Designing a minibinder against an SCP2 domain-containing protein

The target is an SCP2 domain-containing protein.

Target sequence: MVSQEVIDKLKKLREKEQPDTSDALTLFKLFQQIAEEEEEIQEELEDLDEIVIQNSYSDEDFKYWVKLGEGKFEVGEGEAEEPSVTMEAKAETWAGLGNGDLDATSAYMAGDLEIEGNLQDAIAYGEVLDLIREIIDESEE

Starting binder sequence: SELRLSFYRQLRRVANDPNGLTKEQKRERFIQIGEDYKARVSGAEAQQADNLVAMYIKALDQQ

Every structure and every change in binding described here is a computational prediction, unconfirmed by measurement.

Q: In the first trial, does a binder with N to H at position 16, M to Y at position 55 and Q to L at position 63 bind better or worse than the start?

A: Far worse, by prediction, so we stay with the start. There, N16 hydrogen bonds to target Q120, Q63 grazes the same residue, and M55 in helix 3 rests against target T105, Y108 and I123. The mutant cannot be placed reliably on the target. A rigid tyrosine may not fit where flexible methionine does, but no single mutation can be blamed.

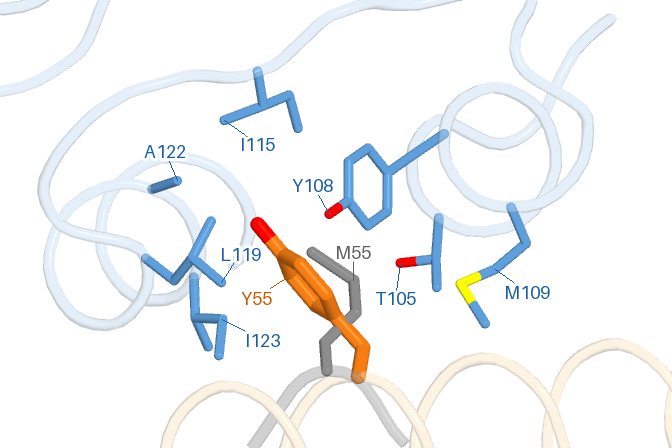
M to Y at position 55, with the old side chain gray, the new one orange, and target residues including T105, Y108 and I123 blue. In every panel, a dashed line is a polar contact in that particular model; the description keeps to bonds found in a majority of the models.

Q: Is complex formation favoured or disfavoured by Y to I at position 8?

A: Disfavoured, the model says. Y8 in helix 1 lies against target E127 and D130 and hydrogen bonds to D130. Isoleucine keeps only the E127 contact, probably because it lacks the ring's reach and the hydroxyl.

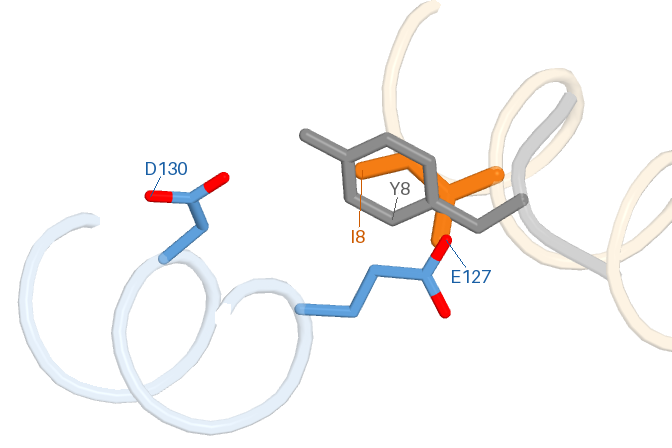
Y to I at position 8, beside target E127 and D130.

Q: Keep, cut or indifferent: N to E at position 16, K to A at position 58 and Q to S at position 62?

A: Cut; predicted binding worsens. Hydrogen bonds vanish from binder N16 to target Q120, from K58 to target Y108, and from Q62 to the target backbone at G117 and L119. Alanine and serine are probably too short, though each mutation's share is unknown.

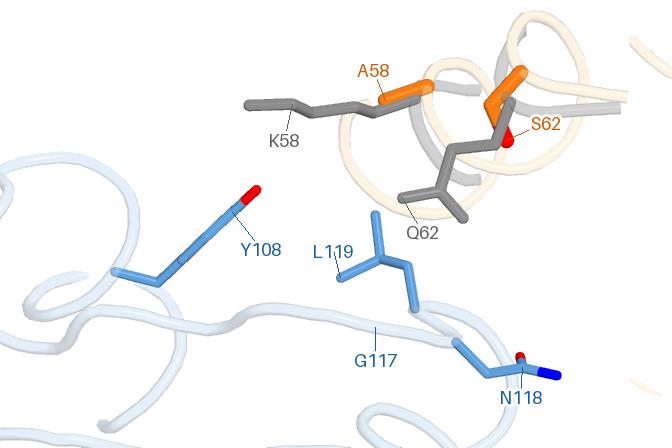
K to A at position 58 and Q to S at position 62, with target Y108, G117 and L119.

Q: What does R to H at position 4 do to binding?

A: It is predicted to impair it. R4 in helix 1 forms a salt bridge with target D130. Histidine, shorter and mostly uncharged, only brushes target D130 and E134.

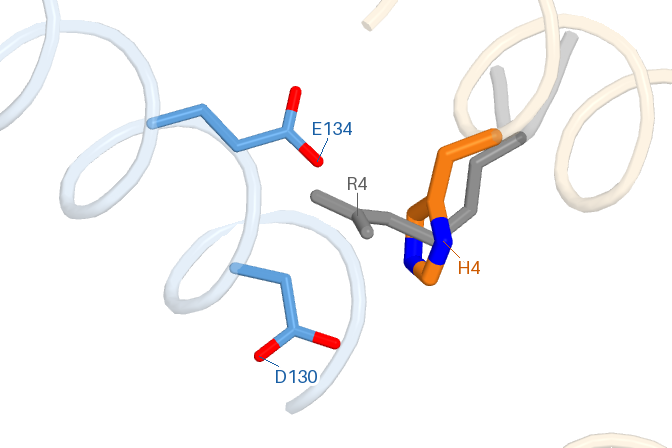
R to H at position 4, near target D130 and E134.

Q: Does L to V at position 5 help, hurt or make no difference?

A: It hurts predicted binding. L5 in helix 1 just reaches target E40 and E44, while valine settles against target L131. These contacts don't explain the loss; valine's weaker preference for helices might.

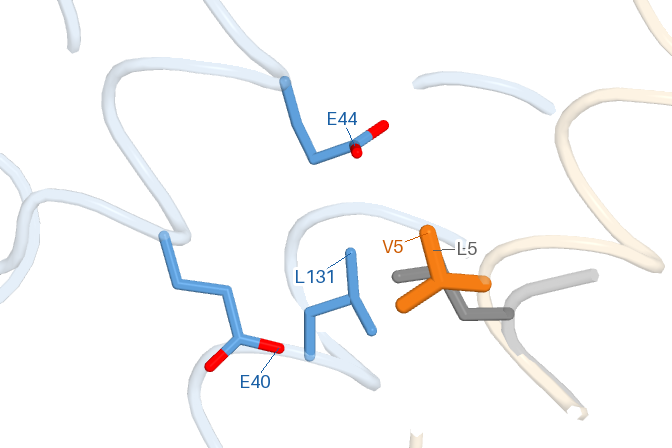
L to V at position 5, with target E40, E44 and L131.

Q: Would a variant with R to E at position 9, Y to R at position 56 and A to L at position 59 bind the target better or worse than the start?

A: Far worse in the model, which finds no dependable arrangement for the complex. Beforehand, R9 forms a salt bridge with target E44, Y56 touches target I123 and hydrogen bonds to target E127, and A59 nestles against target L119 and Q120. Charge repulsion, a lost aromatic ring and crowding could all contribute.

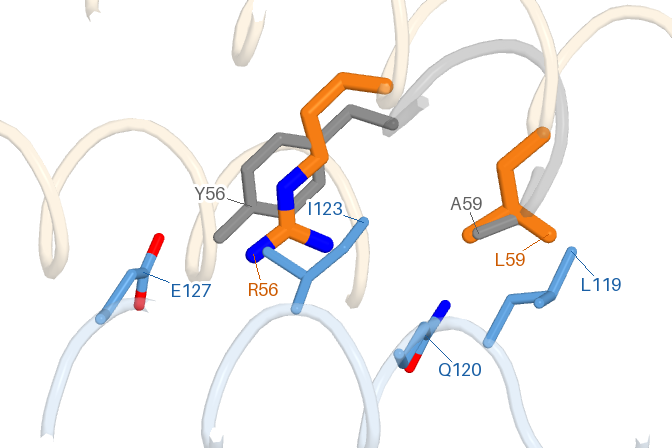
Y to R at position 56 and A to L at position 59, with target L119, Q120, I123 and E127.

Q: Does N to S at position 51 favour or disfavour the complex?

A: It disfavours the computed complex. N51 in helix 3 hydrogen bonds to target T105 and S106 and leans on T105 and M109. Serine retains the S106 bond and still touches T105, but seems too small to do the rest.

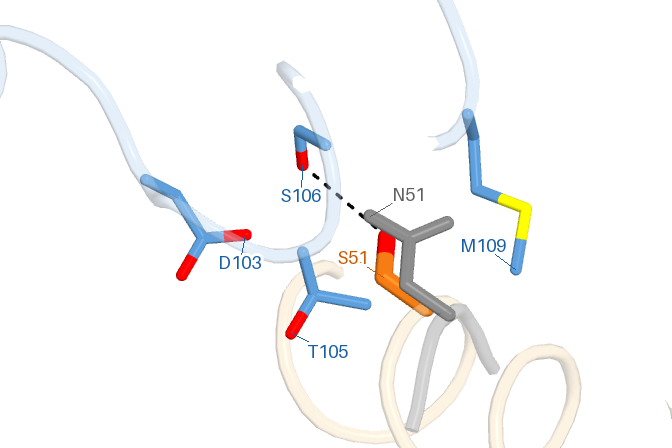
N to S at position 51, beside target T105, S106 and M109.

Q: What is your call on N to L at position 16, N to H at position 51 and L to Y at position 52: keep, cut or indifferent?

A: Cut; predicted binding falls sharply. L16 loses the hydrogen bond to target Q120, and H51 those to target T105 and S106. Where L52 sits against target I123, tyrosine merely skims target D103. The larger rings may unseat helix 3, but the effects are not separated.

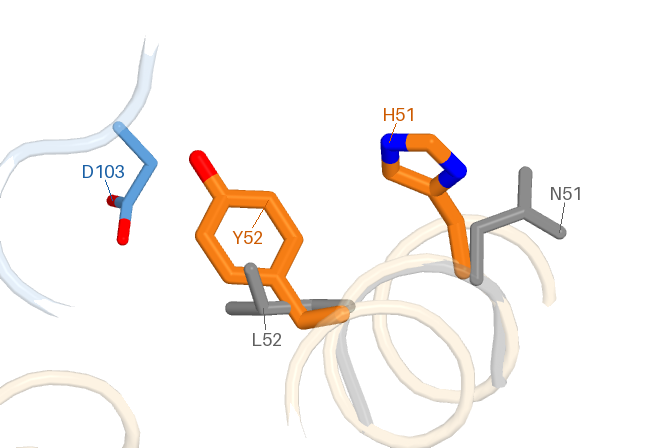
N to H at position 51 and L to Y at position 52 near target D103, with the old binder overlaid on the new pose.

Q: How does R to Y at position 12 affect binding?

A: It greatly impairs modelled binding. R12 in helix 1 forms salt bridges with target E44 and E127 and touches target L48. Tyrosine contacts target L48 and A124 but has no charge to offer the acids, which is the likely cost. Binder Q62 also loses its bonds to the target backbone.

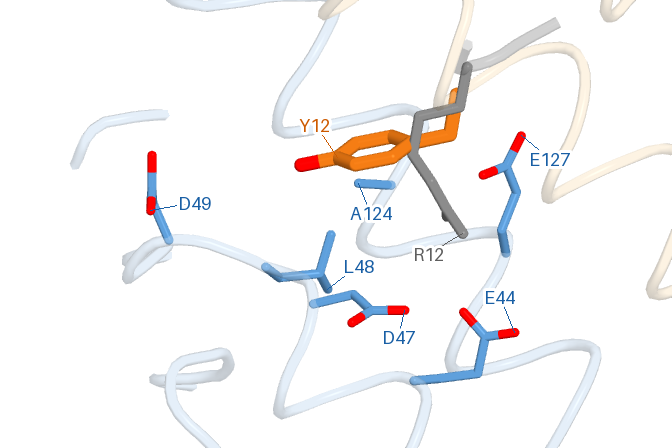
R to Y at position 12, among target E44, L48, A124 and E127.

Q: How would you rate Q to V at position 48: helpful, harmful or neutral?

A: Harmful, by prediction, so the start is still the best design so far. Both side chains touch target D103 from helix 3. The cost may be indirect, since binder R4 loses its salt bridge to target D130 and binder N51 its hydrogen bond to target T105.

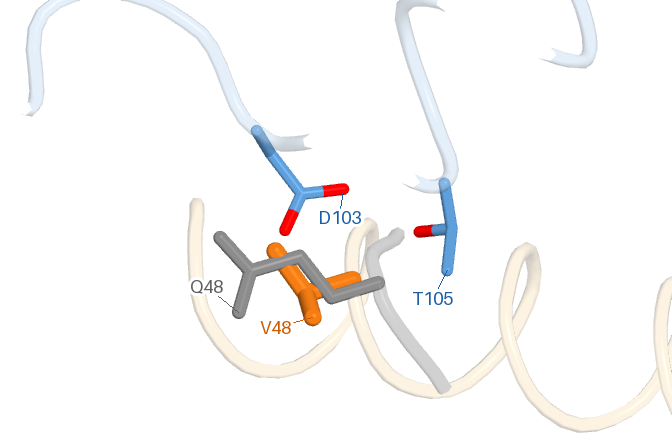
Q to V at position 48, beside target D103 and T105.

Q: With R to H at position 9, does the binder do better or worse than the best design so far?

A: Better in the prediction, and we carry it forward. The salt bridge from helix 1 to target E44 becomes a hydrogen bond with close packing. The compact ring may fit more snugly, though the contacts alone don't establish why it wins.

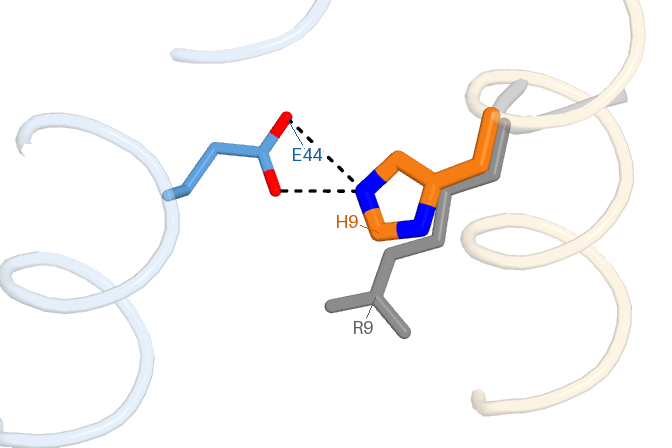
R to H at position 9, next to target E44.

Q: Is the complex favoured or disfavoured by E to R at position 2, H to R at position 9 and N to D at position 51?

A: Favoured, as computed, and this becomes the best design so far, with arginine back at position 9. E2, in the binder's opening loop, has no lasting contact, whereas R2 forms salt bridges with target E40 and E138. R9 pairs with target E40 and E44. D51 lies against target T105, S106 and M109, keeping the hydrogen bond to S106 but not to T105. Added positive charge plausibly suits this acidic surface, but the gain belongs to the set.

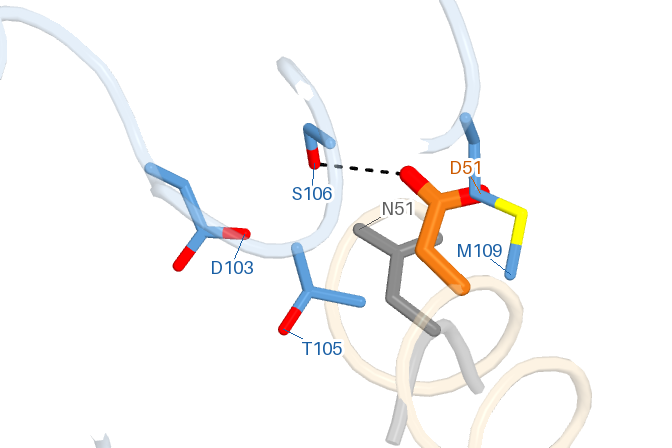
N to D at position 51, with target D103, T105, S106 and M109.

Q: Keep, cut or indifferent: R to M at position 2, R to K at position 4 and Q to N at position 48?

A: Cut; expected binding is much weaker. M2 gives up the salt bridges to target E40 and E138. K4 pairs with target D130 and E134 in place of D103 and D130, while N48 still touches target D103. The lost charge at position 2 is a suspect, though not isolated here.

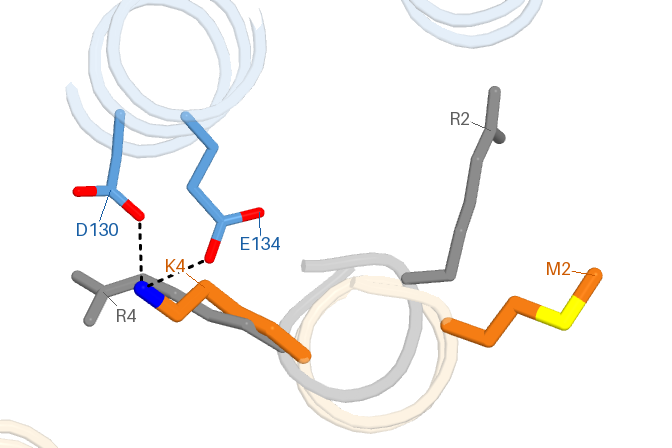
R to M at position 2 and R to K at position 4 near target D130 and E134, with the old binder overlaid on the new pose.

Q: What happens to binding with R to P at position 2, L to F at position 52 and Q to V at position 62?

A: It is predicted to suffer badly. F52 lies against target I123 and E127, a fuller contact than leucine makes. However, P2 loses arginine's salt bridges, and V62 cannot supply glutamine's hydrogen bonds to the backbone of target G117 and L119. Those losses may outweigh any benefit from the ring.

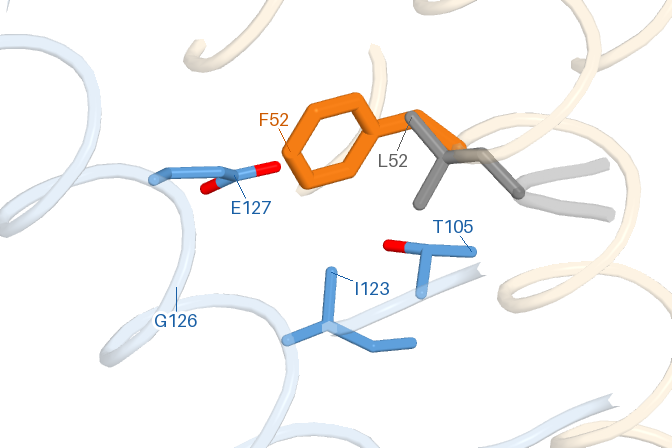
L to F at position 52, with target T105, I123 and E127.

Q: Do D to L at position 51, A to L at position 54 and Q to M at position 63 help, hurt or change nothing?

A: They hurt a great deal in the model. L51 loses the hydrogen bond to target S106, and M63 the one to target Q120. L54, like alanine, hardly reaches target M109. Binder R2 also loses its salt bridges, so swapping polar partners for oily ones may shift the whole binder.

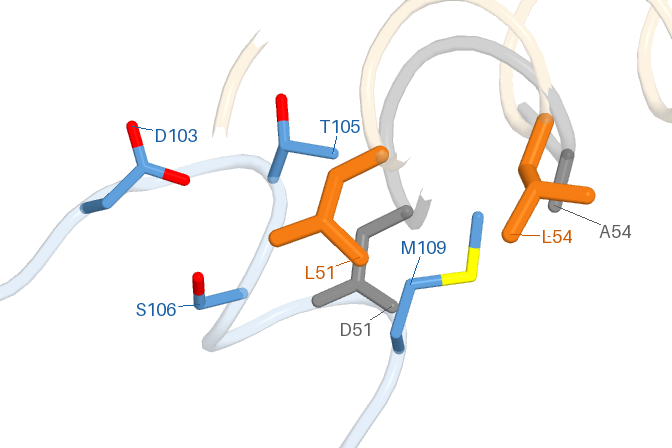
D to L at position 51 and A to L at position 54, near target T105, S106 and M109.

Q: Would the variant with R to Q at position 2 bind the target better or worse than the best design so far?

A: Far worse, the prediction says. Glutamine only grazes target E134, and the salt bridges to target E40 and E138 disappear, as does binder R4's to target D103. Because this mutation stands alone, it suggests that polarity is not enough here: arginine's charge and reach appear to matter.

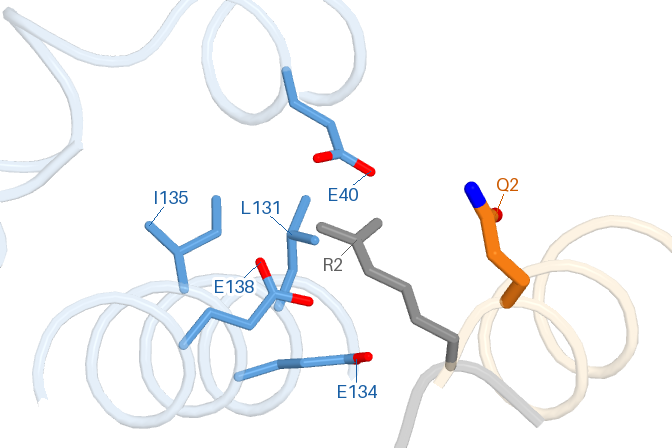
R to Q at position 2, among target E40, E134 and E138.

Q: Is complex formation favoured or disfavoured by K to Y at position 58?

A: Strongly disfavoured, by computation. K58 in helix 3 lies along target Y108 and M109, while tyrosine meets target L119 instead. Binder N16 and Q62 lose hydrogen bonds to target Q120 and G117 respectively, suggesting that the ring disturbs this end of the interface.

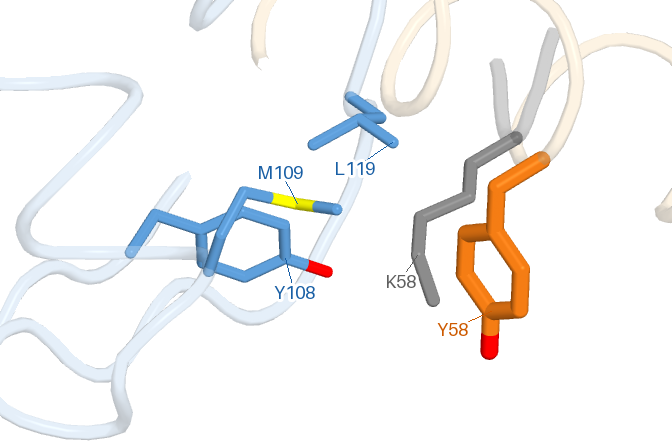
K to Y at position 58, with target Y108, M109 and L119.

Q: What is the call on P to D at position 18: keep, cut or indifferent?

A: Indifferent; predicted binding is about flat, and proline stays. Neither residue in this binder loop holds a contact with the target, which probably explains why so little changes.

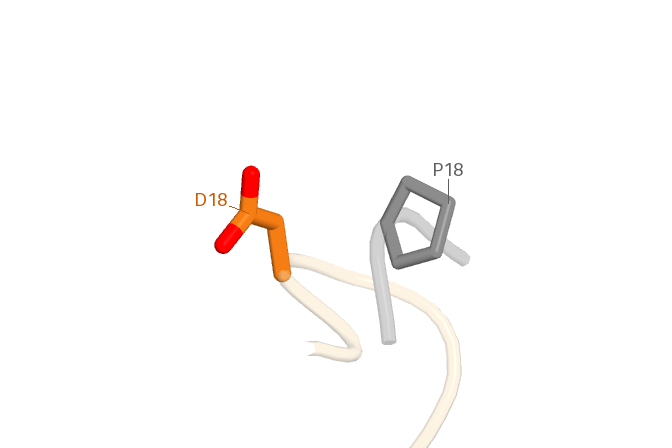
P to D at position 18, with no target residue near enough to draw.

Q: What does I to K at position 57 do to binding?

A: It enhances predicted binding and is kept. Neither side chain, in helix 3, makes a stable target contact, so there is no direct explanation. Elsewhere, binder R2 gains a salt bridge to target E134 and binder R4 one to target E127, while binder S1, L5 and Y8 lose contacts. Longer-range attraction to the acidic target is one possibility.

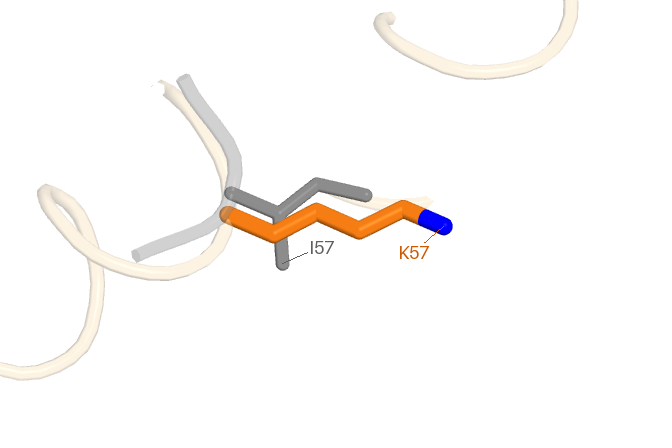
I to K at position 57, with no target residue close enough to show.

That design is the best overall and is predicted to bind far better than the start. It carries E to R at position 2, N to D at position 51 and I to K at position 57.

Final binder sequence: SRLRLSFYRQLRRVANDPNGLTKEQKRERFIQIGEDYKARVSGAEAQQADDLVAMYKKALDQQ

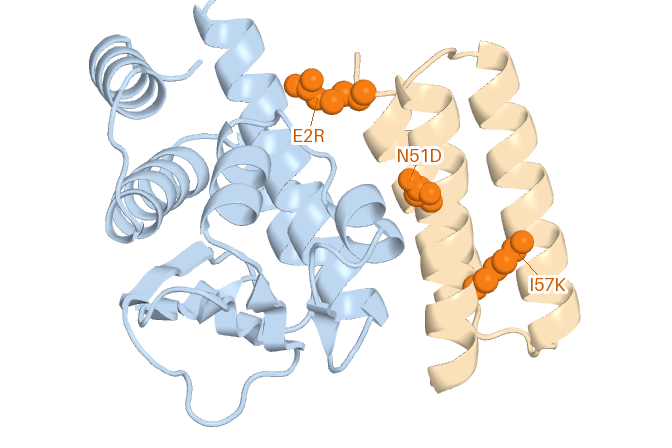
The final complex, with the target pale blue, the binder pale orange and side chains that differ from the start as orange spheres.

So what does this target want? The predictions favour long, positive side chains in and just before helix 1: R2 facing target E40, E134 and E138, R4 facing target D103, E127 and D130, and R12 facing target E44 and D47. Position 9 is less strict, since histidine is predicted to beat arginine there when tried alone. Nearby, the predictions prefer leucine to valine at position 5 and tyrosine to isoleucine at position 8.

Along helix 3, the favoured designs keep L52, M55 and Y56 on the hydrophobic patch around target I123, and a flexible K58 beside target Y108 and M109. Polar binder residues border that patch: Q48 against target D103, asparagine or aspartate at position 51 bonding to target S106, N16 to target Q120, and Q62 to the target backbone. Lysine at position 57 is predicted to help without a lasting contact of its own. The predictions argue against removing the charge at positions 2, 4 or 12, trading the hydrogen-bonding residues for shorter or oily ones, and placing tyrosine at position 58 or, less certainly, at position 55.